The target is the type II toxin-antitoxin system HicB family antitoxin from Rhodospirillales.

Target sequence: MMEYKGYKAQIDFDNDAGVFVGEVINTHDGITFTGRSVDELRESFRRAVDDYLDLSCDMGGDGEQPFSGRLSIRINPILHRAIADCAAREGKSLSAWIADCLGRAAGVAKVKAS

Starting binder: GRATIPGVDVDGVRVKRIHIRPSRRNEHHARFRAEFYGDPENDKSGYTAESVIRFDPDTNLVSFRLRLYAPNGERVPKAYTRTVRLPN

The two are predicted to dock like this:
Amino acid sequence: MMEYKGYKAQIDFDNDAGVFVGEVINTHDGITFTGRSVDELRESFRRAVDDYLDLSCDMGGDGEQPFSGRLSIRINPILHRAIADCAAREGKSLSAWIADCLGRAAGVAKVKAS
Amino acid sequence: GRATIPGVDVDGVRVKRIHIRPSRRNEHHARFRAEFYGDPENDKSGYTAESVIRFDPDTNLVSFRLRLYAPNGERVPKAYTRTVRLPN
Repeated sequence: MMEYKGYKAQIDFDNDAGVFVGEVINTHDGITFTGRSVDELRESFRRAVDDYLDLSCDMGGDGEQPFSGRLSIRINPILHRAIADCAAREGKSLSAWIADCLGRAAGVAKVKAS
Repeated sequence: GRATIPGVDVDGVRVKRIHIRPSRRNEHHARFRAEFYGDPENDKSGYTAESVIRFDPDTNLVSFRLRLYAPNGERVPKAYTRTVRLPN
């Protein structure tokens, strides 16, 4: 399995077209690329990932990355103060407090151990 | 469900067919393949392709952007972008 900048690709050979086809498997969006040799395939892979990352950056930061964990929101200043106060009372950073709340609301904080 | 798009021109580079189908490796992905003109043994173009593909398995809508690279590694300046619906 090829790996580049944390992205992983699986390679198949397309007998009908006589080329290798790569698919990046650990992204929200599909990324495919082709090559006729191992070297060409690796070059295609790196270019496809770099191009995907450039596109994501052009869309206002990391919002287009496959669940990068970065999030930008705008909230009412009164709410901002209130949640900052909540976080301080619990001895947490604001970010940690927000992440916990969002995890509970989305059901992620209740992930069962397997 | 597969889709085939014939006769595509990517900034002056002719692509015979684009084939798109759901991925067997990730249900949220679709797979892309570009078929070029010419015999594979004598394909003098030497172009390679890459695509970023957004697939919604609930609606079967696929939005993709195709980029081509010449044998010398130069990117074809313009990409080809389209949205298609895969049949059931």

All structures and binding outcomes here were predicted computationally, and none was measured in an experiment.

## Step 1: I53S

With I53S, in binder strand 5, predicted affinity rose. The isoleucine had rested against target G30 and T32. Serine gave up that packing but kept the main-chain hydrogen bond to G30, and binder H29 gained a bond to the backbone of target D29. A small side chain probably fitted better where the two backbones met. This variant became the template.

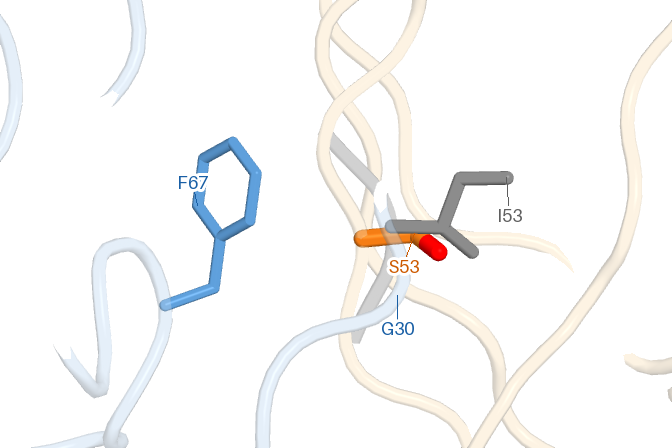
I53S near target G30 and F67, with the old binder overlaid on the new pose, the old side chain gray, the new one orange and target residues blue. Here and below, any dashes link polar atoms that lie close in one sampled model; the text goes by what most predictions agree on, which may be fewer bonds.

## Step 2: R33P and R85K

Combining R33P in strand 4 with R85K in strand 7 ranked far worse. Binder R33 had formed a salt bridge with target D14 and touched A17, whereas binder R85 had no lasting partner. The variant could not be placed reliably on the target. Proline, which lacks an amide hydrogen and disrupts strands, was the likelier cause, though the edits were not separated.

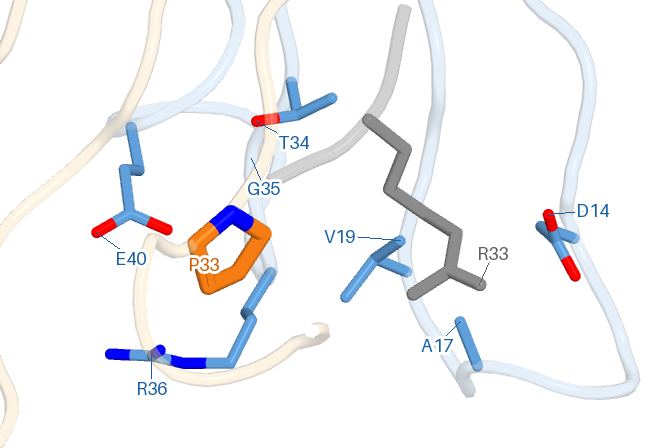
R33P superimposed on the template's pose, near target D14, A17 and V19.

## Step 3: V52Y and Y69W

Predicted affinity held about level with V52Y in strand 5 and Y69W in strand 6. Like the valine, the new tyrosine lay against target Y52, and it also reached target L55 and hydrogen-bonded to D29. Binder W69 leaned on target R47 as its predecessor had. The larger side chains brought no evident net benefit, and neither was kept.

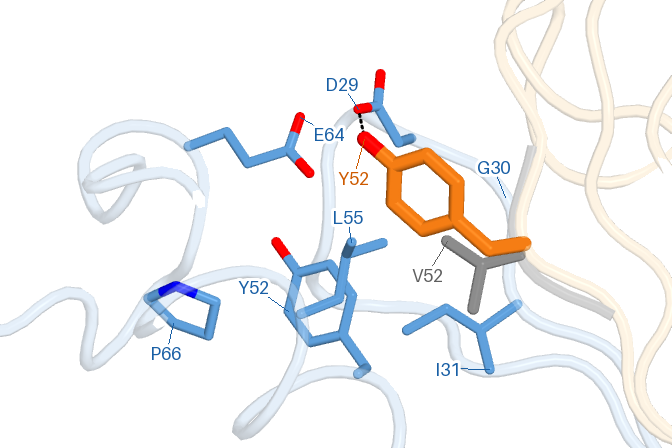
V52Y among target D29, Y52 and L55.

## Step 4: H28F

The loop edit H28F was computed to be strongly unfavorable. Binder H28 had nestled against the target's own H28, but with phenylalanine no dependable binding mode emerged. The histidine's compact size or polar ring nitrogens may have mattered, since another aromatic ring could not stand in for it.

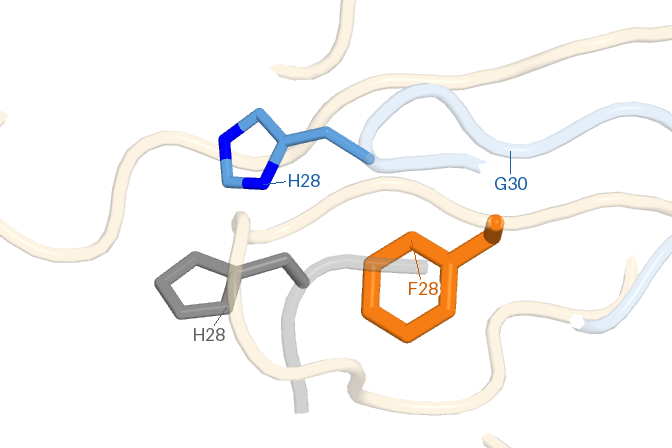
H28F overlaid on the template's pose, beside target H28 and G30.

## Step 5: R25M and R54V

A variant carrying R25M in a loop and R54V in strand 5 was expected to be a weaker binder. Binder R25 had hydrogen-bonded to target Q10 and paired with D12, while methionine offered only packing against target Q10 and I25. Binder V54 scarcely reached target D29, the arginine's former salt-bridge partner. Leaving these acidic groups with fewer polar partners plausibly hurt, but the cost could not be assigned to either edit.

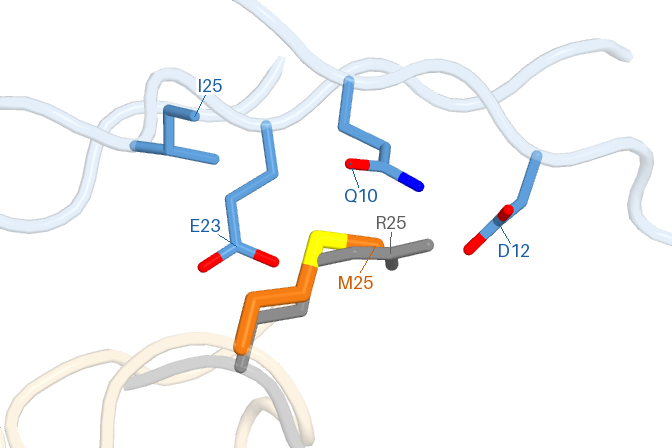
R25M with target Q10, D12, E23 and I25.

## Step 6: S51L and V52L

The strand 5 edits S51L and V52L ranked about the same as the template and were not carried forward. Binder L51 preserved the main-chain bond to target T32. Binder L52 added target L55 to the existing contact with target Y52, and binder T48 came against target T34. As in step 3, reaching L55 came with no overall gain.

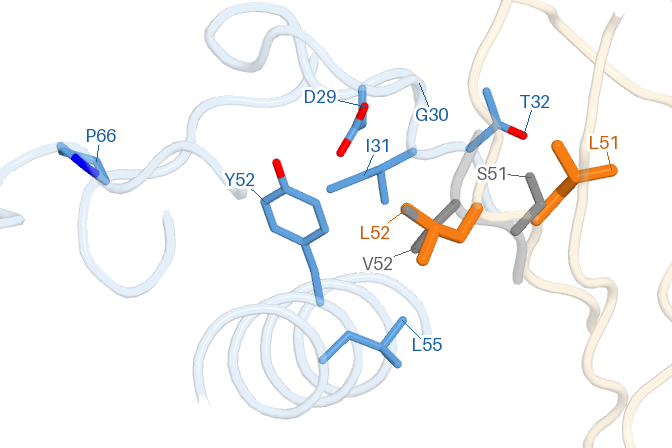
S51L and V52L facing target T32, Y52 and L55.

## Step 7: H28L

Predicted affinity fell steeply with H28L. In place of a complex in which this loop histidine touched target H28, there was again no trustworthy arrangement. Both aromatic and aliphatic replacements had now fared badly, suggesting a need for histidine's polarity or shape, perhaps to organize the loop. Its modest target contact did not by itself explain so large an effect.

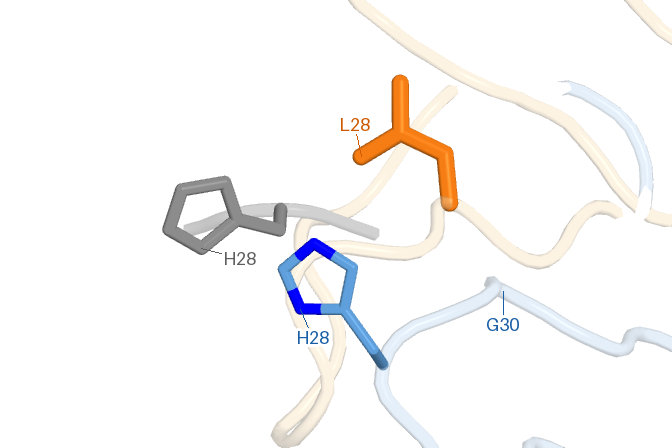
H28L placed on the template's pose, next to target H28 and G30.

## Step 8: F32Q

F32Q, in strand 4, ranked worse. The phenylalanine had lain against target T32, whereas glutamine found no consistent partner and the binder adopted a different pose. The ring likely helped seat the binder's sheet on the target strand, a job less suited to a flexible, polar side chain.

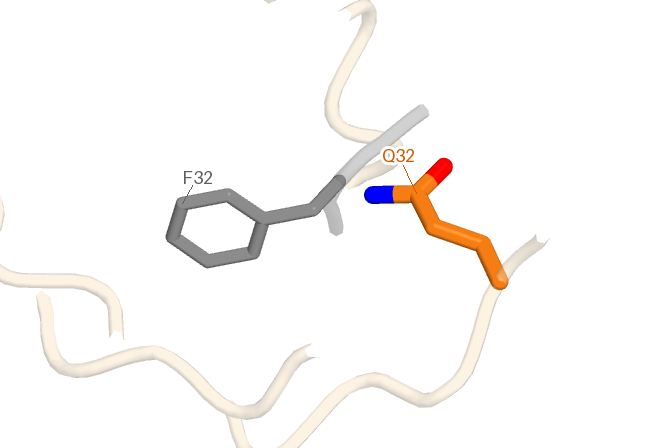
F32Q, with the old binder superimposed on the new pose.

## Step 9: R67D

The strand 6 charge reversal R67D was computed to be roughly neutral. The salt bridge from binder R67 to target D51 disappeared, as did that from binder R75, and the aspartate made no lasting contact. Meanwhile binder E50 paired with target R47, and binder R33 settled against target D14. Either these contacts compensated or the bridges to D51 were worth little. The template kept R67.

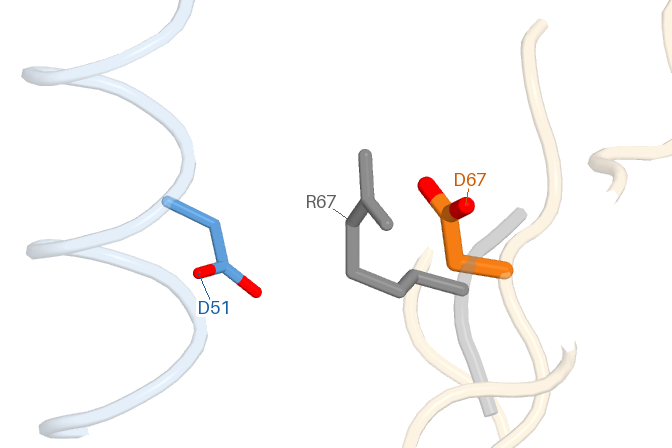
R67D and target D51.

## Step 10: R25Y and P77Y

Together, the loop edits R25Y and P77Y raised predicted affinity. Binder Y25 lay across target Q10 and I25 and replaced the arginine's salt bridge to D12 with a hydrogen bond. Binder R24 took over that bridge and binder R31 gained contact with target V21, although binder H29 lost its bond to target E23 and binder R54 its bridge to target D29.

Tyrosine thus combined the packing seen with methionine and a polar link to D12. Since binder position 77 had no persistent target contact before or after, R25Y seemed the likelier contributor, but it was not tested alone. Both edits entered the template.

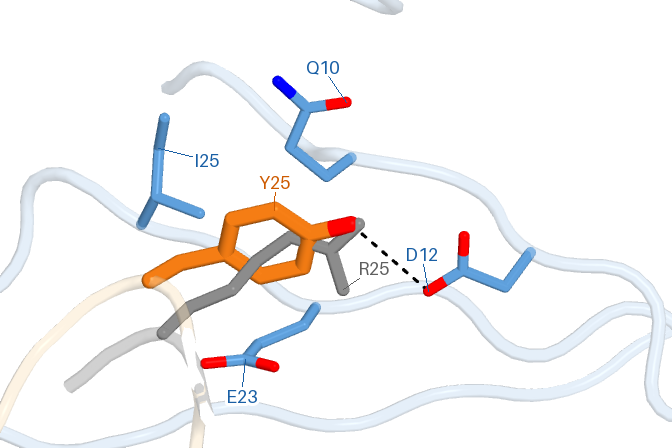
R25Y alongside target Q10, D12, E23 and I25.

## Step 11: S53M

S53M was expected to make a much weaker binder. The strand 5 serine had been bonded backbone to backbone with target G30, and the methionine variant gave no reliable complex. Serine had now outranked both isoleucine and methionine, consistent with there being little room for bulk at this junction.

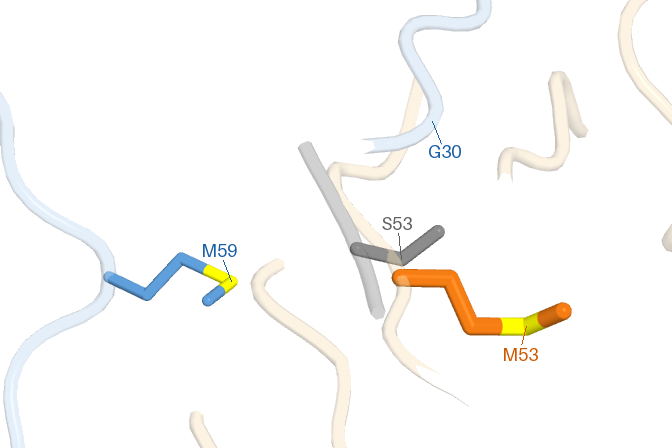
S53M overlaid on the template's pose, near target G30 and M59.

## Step 12: R33V

The strand 4 edit R33V ranked better and joined the template. Valine gave up the arginine's salt bridge to target D14 and its contact with A17, and sat against target D14 and V21. Binder R31 switched its bridge from target D12 to D14, binder E35 reached target A17, and binder V52 met target D29, while binder R67 lost its bridge to target D51.

A short, branched residue probably suited both the strand and the nonpolar surface at V21. The result also suggested that losing arginine had not in itself been the trouble in step 2.

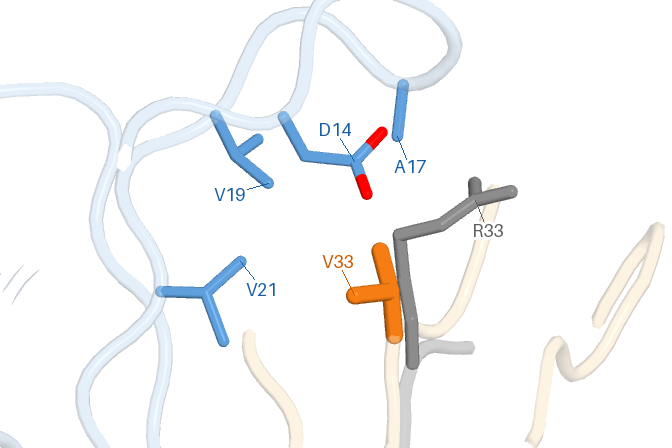
R33V among target D14, A17, V19 and V21.

## Step 13: R31K

R31K, also in strand 4, left predicted affinity essentially unchanged. Lysine retained the packing against target V21 and E23 but not the salt bridges to D14 and E23, and binder R67 regained its bridge to target D51. The long aliphatic stem may have mattered more than precise charge pairing. Arginine stayed in the template.

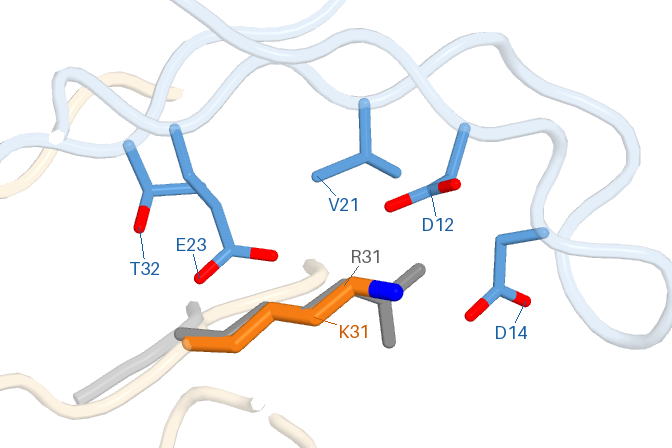
R31K with target D14, V21 and E23.

## Step 14: V33I

V33I ranked level with the template and was not adopted. Isoleucine touched target D14 and V21 just as valine had, while binder R31 lost its bridge to target E23 and binder E35 its contact with target A17. Either beta-branched side chain appeared to serve at this strand position.

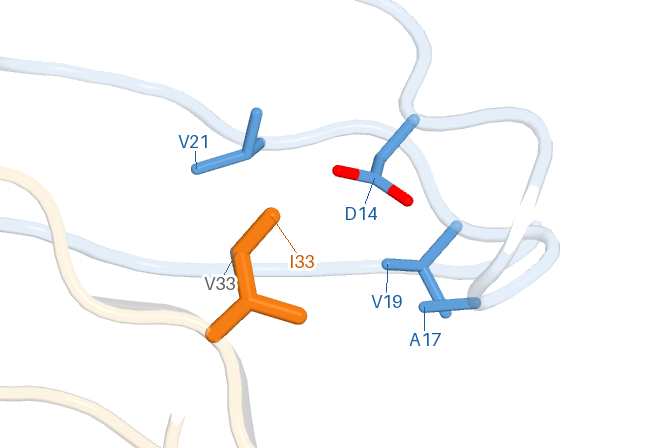
V33I beside target D14, A17, V19 and V21.

## Step 15: S23R and Y69E

Pairing the loop edit S23R with Y69E in strand 6 was computed to be highly unfavorable. Binder S23 had hydrogen-bonded to target E23, whereas arginine lay against E23 and bonded to the backbone of target V24. Binder E69 gained a salt bridge to target R47 but lacked the tyrosine's hydrogen bond to target D51.

The binder shifted, its H29 losing hold of target V24 and I25 and its R31 losing the bridge to target D14. The bulky arginine may have displaced the loop, though Y69E could have shared the blame.

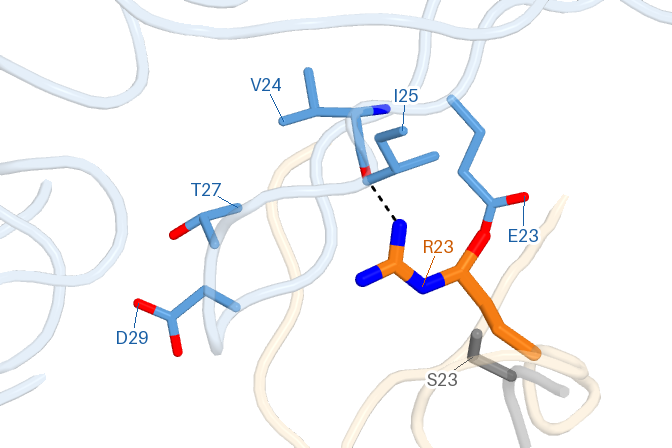
S23R near target E23, V24 and I25, with the old binder overlaid on the new pose.

## Step 16: E50L and V52I

With E50L and V52I in strand 5, predicted affinity fell. Binder E50 had touched target F33 and A48 and paired with R47, while leucine kept only A48. Binder I52 reproduced the valine's contacts with target D29 and Y52. Binder A49 also lost a backbone hydrogen bond to target T34, and binder R67 traded the backbone of target C57 for a bridge to D51. The contacts pointed tentatively to E50L, even though it removed a negative charge close to target D51.

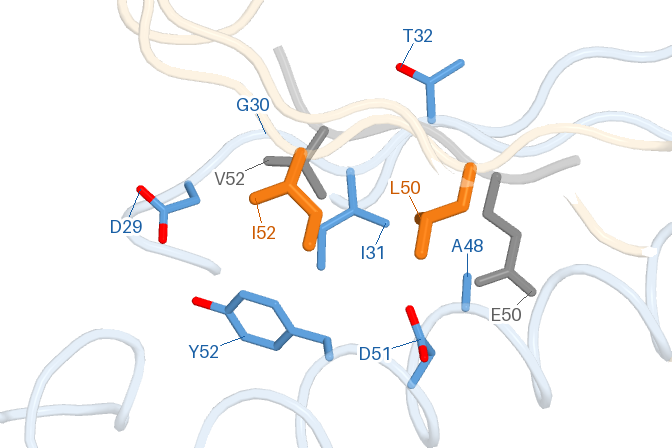
E50L and V52I facing target D29, A48, D51 and Y52.

## What the predictions favor

The best design was the template from step 12, which carried R25Y, R33V, I53S and P77Y and ranked far better than the start.

Final binder: GRATIPGVDVDGVRVKRIHIRPSRYNEHHARFVAEFYGDPENDKSGYTAESVSRFDPDTNLVSFRLRLYAPNGERVYKAYTRTVRLPN

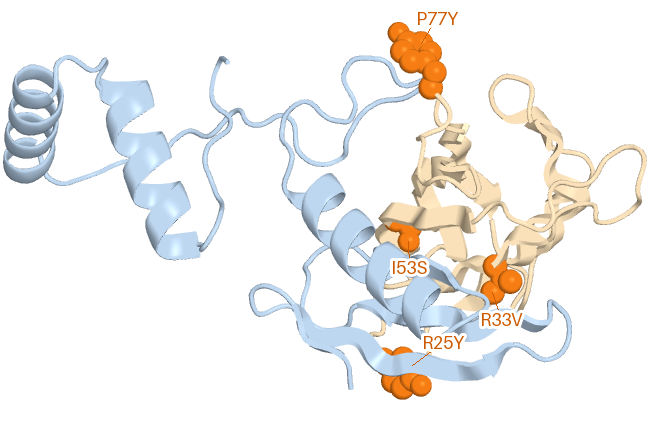
The final complex, with the target pale blue, the binder pale orange and side chains that differ from the start shown as orange spheres.

The modelled interface was built on backbone pairing of binder A49, S51 and S53 with target T34, T32 and G30. Along this seam, the predictions favor a small serine at binder position 53 and phenylalanine at 32. Less certainly, they favor glutamate at binder position 50, facing R47 on the target's helix.

Across the target's sheet, they favor valine or isoleucine at binder position 33 and arginine or lysine at 31, both against target V21. In the binder's loop they favor histidine at 28 and, on the evidence of paired edits, a small polar residue at 23 and a tyrosine at 25 that can both pack and hydrogen-bond.

The changes to avoid in the binder are bulk at 53, hydrophobic replacements at 28, glutamine at 32, and probably proline at 33 or arginine at 23. Variants with larger side chains at binder position 52 showed no predicted advantage, and salt bridges to target D51 appeared dispensable.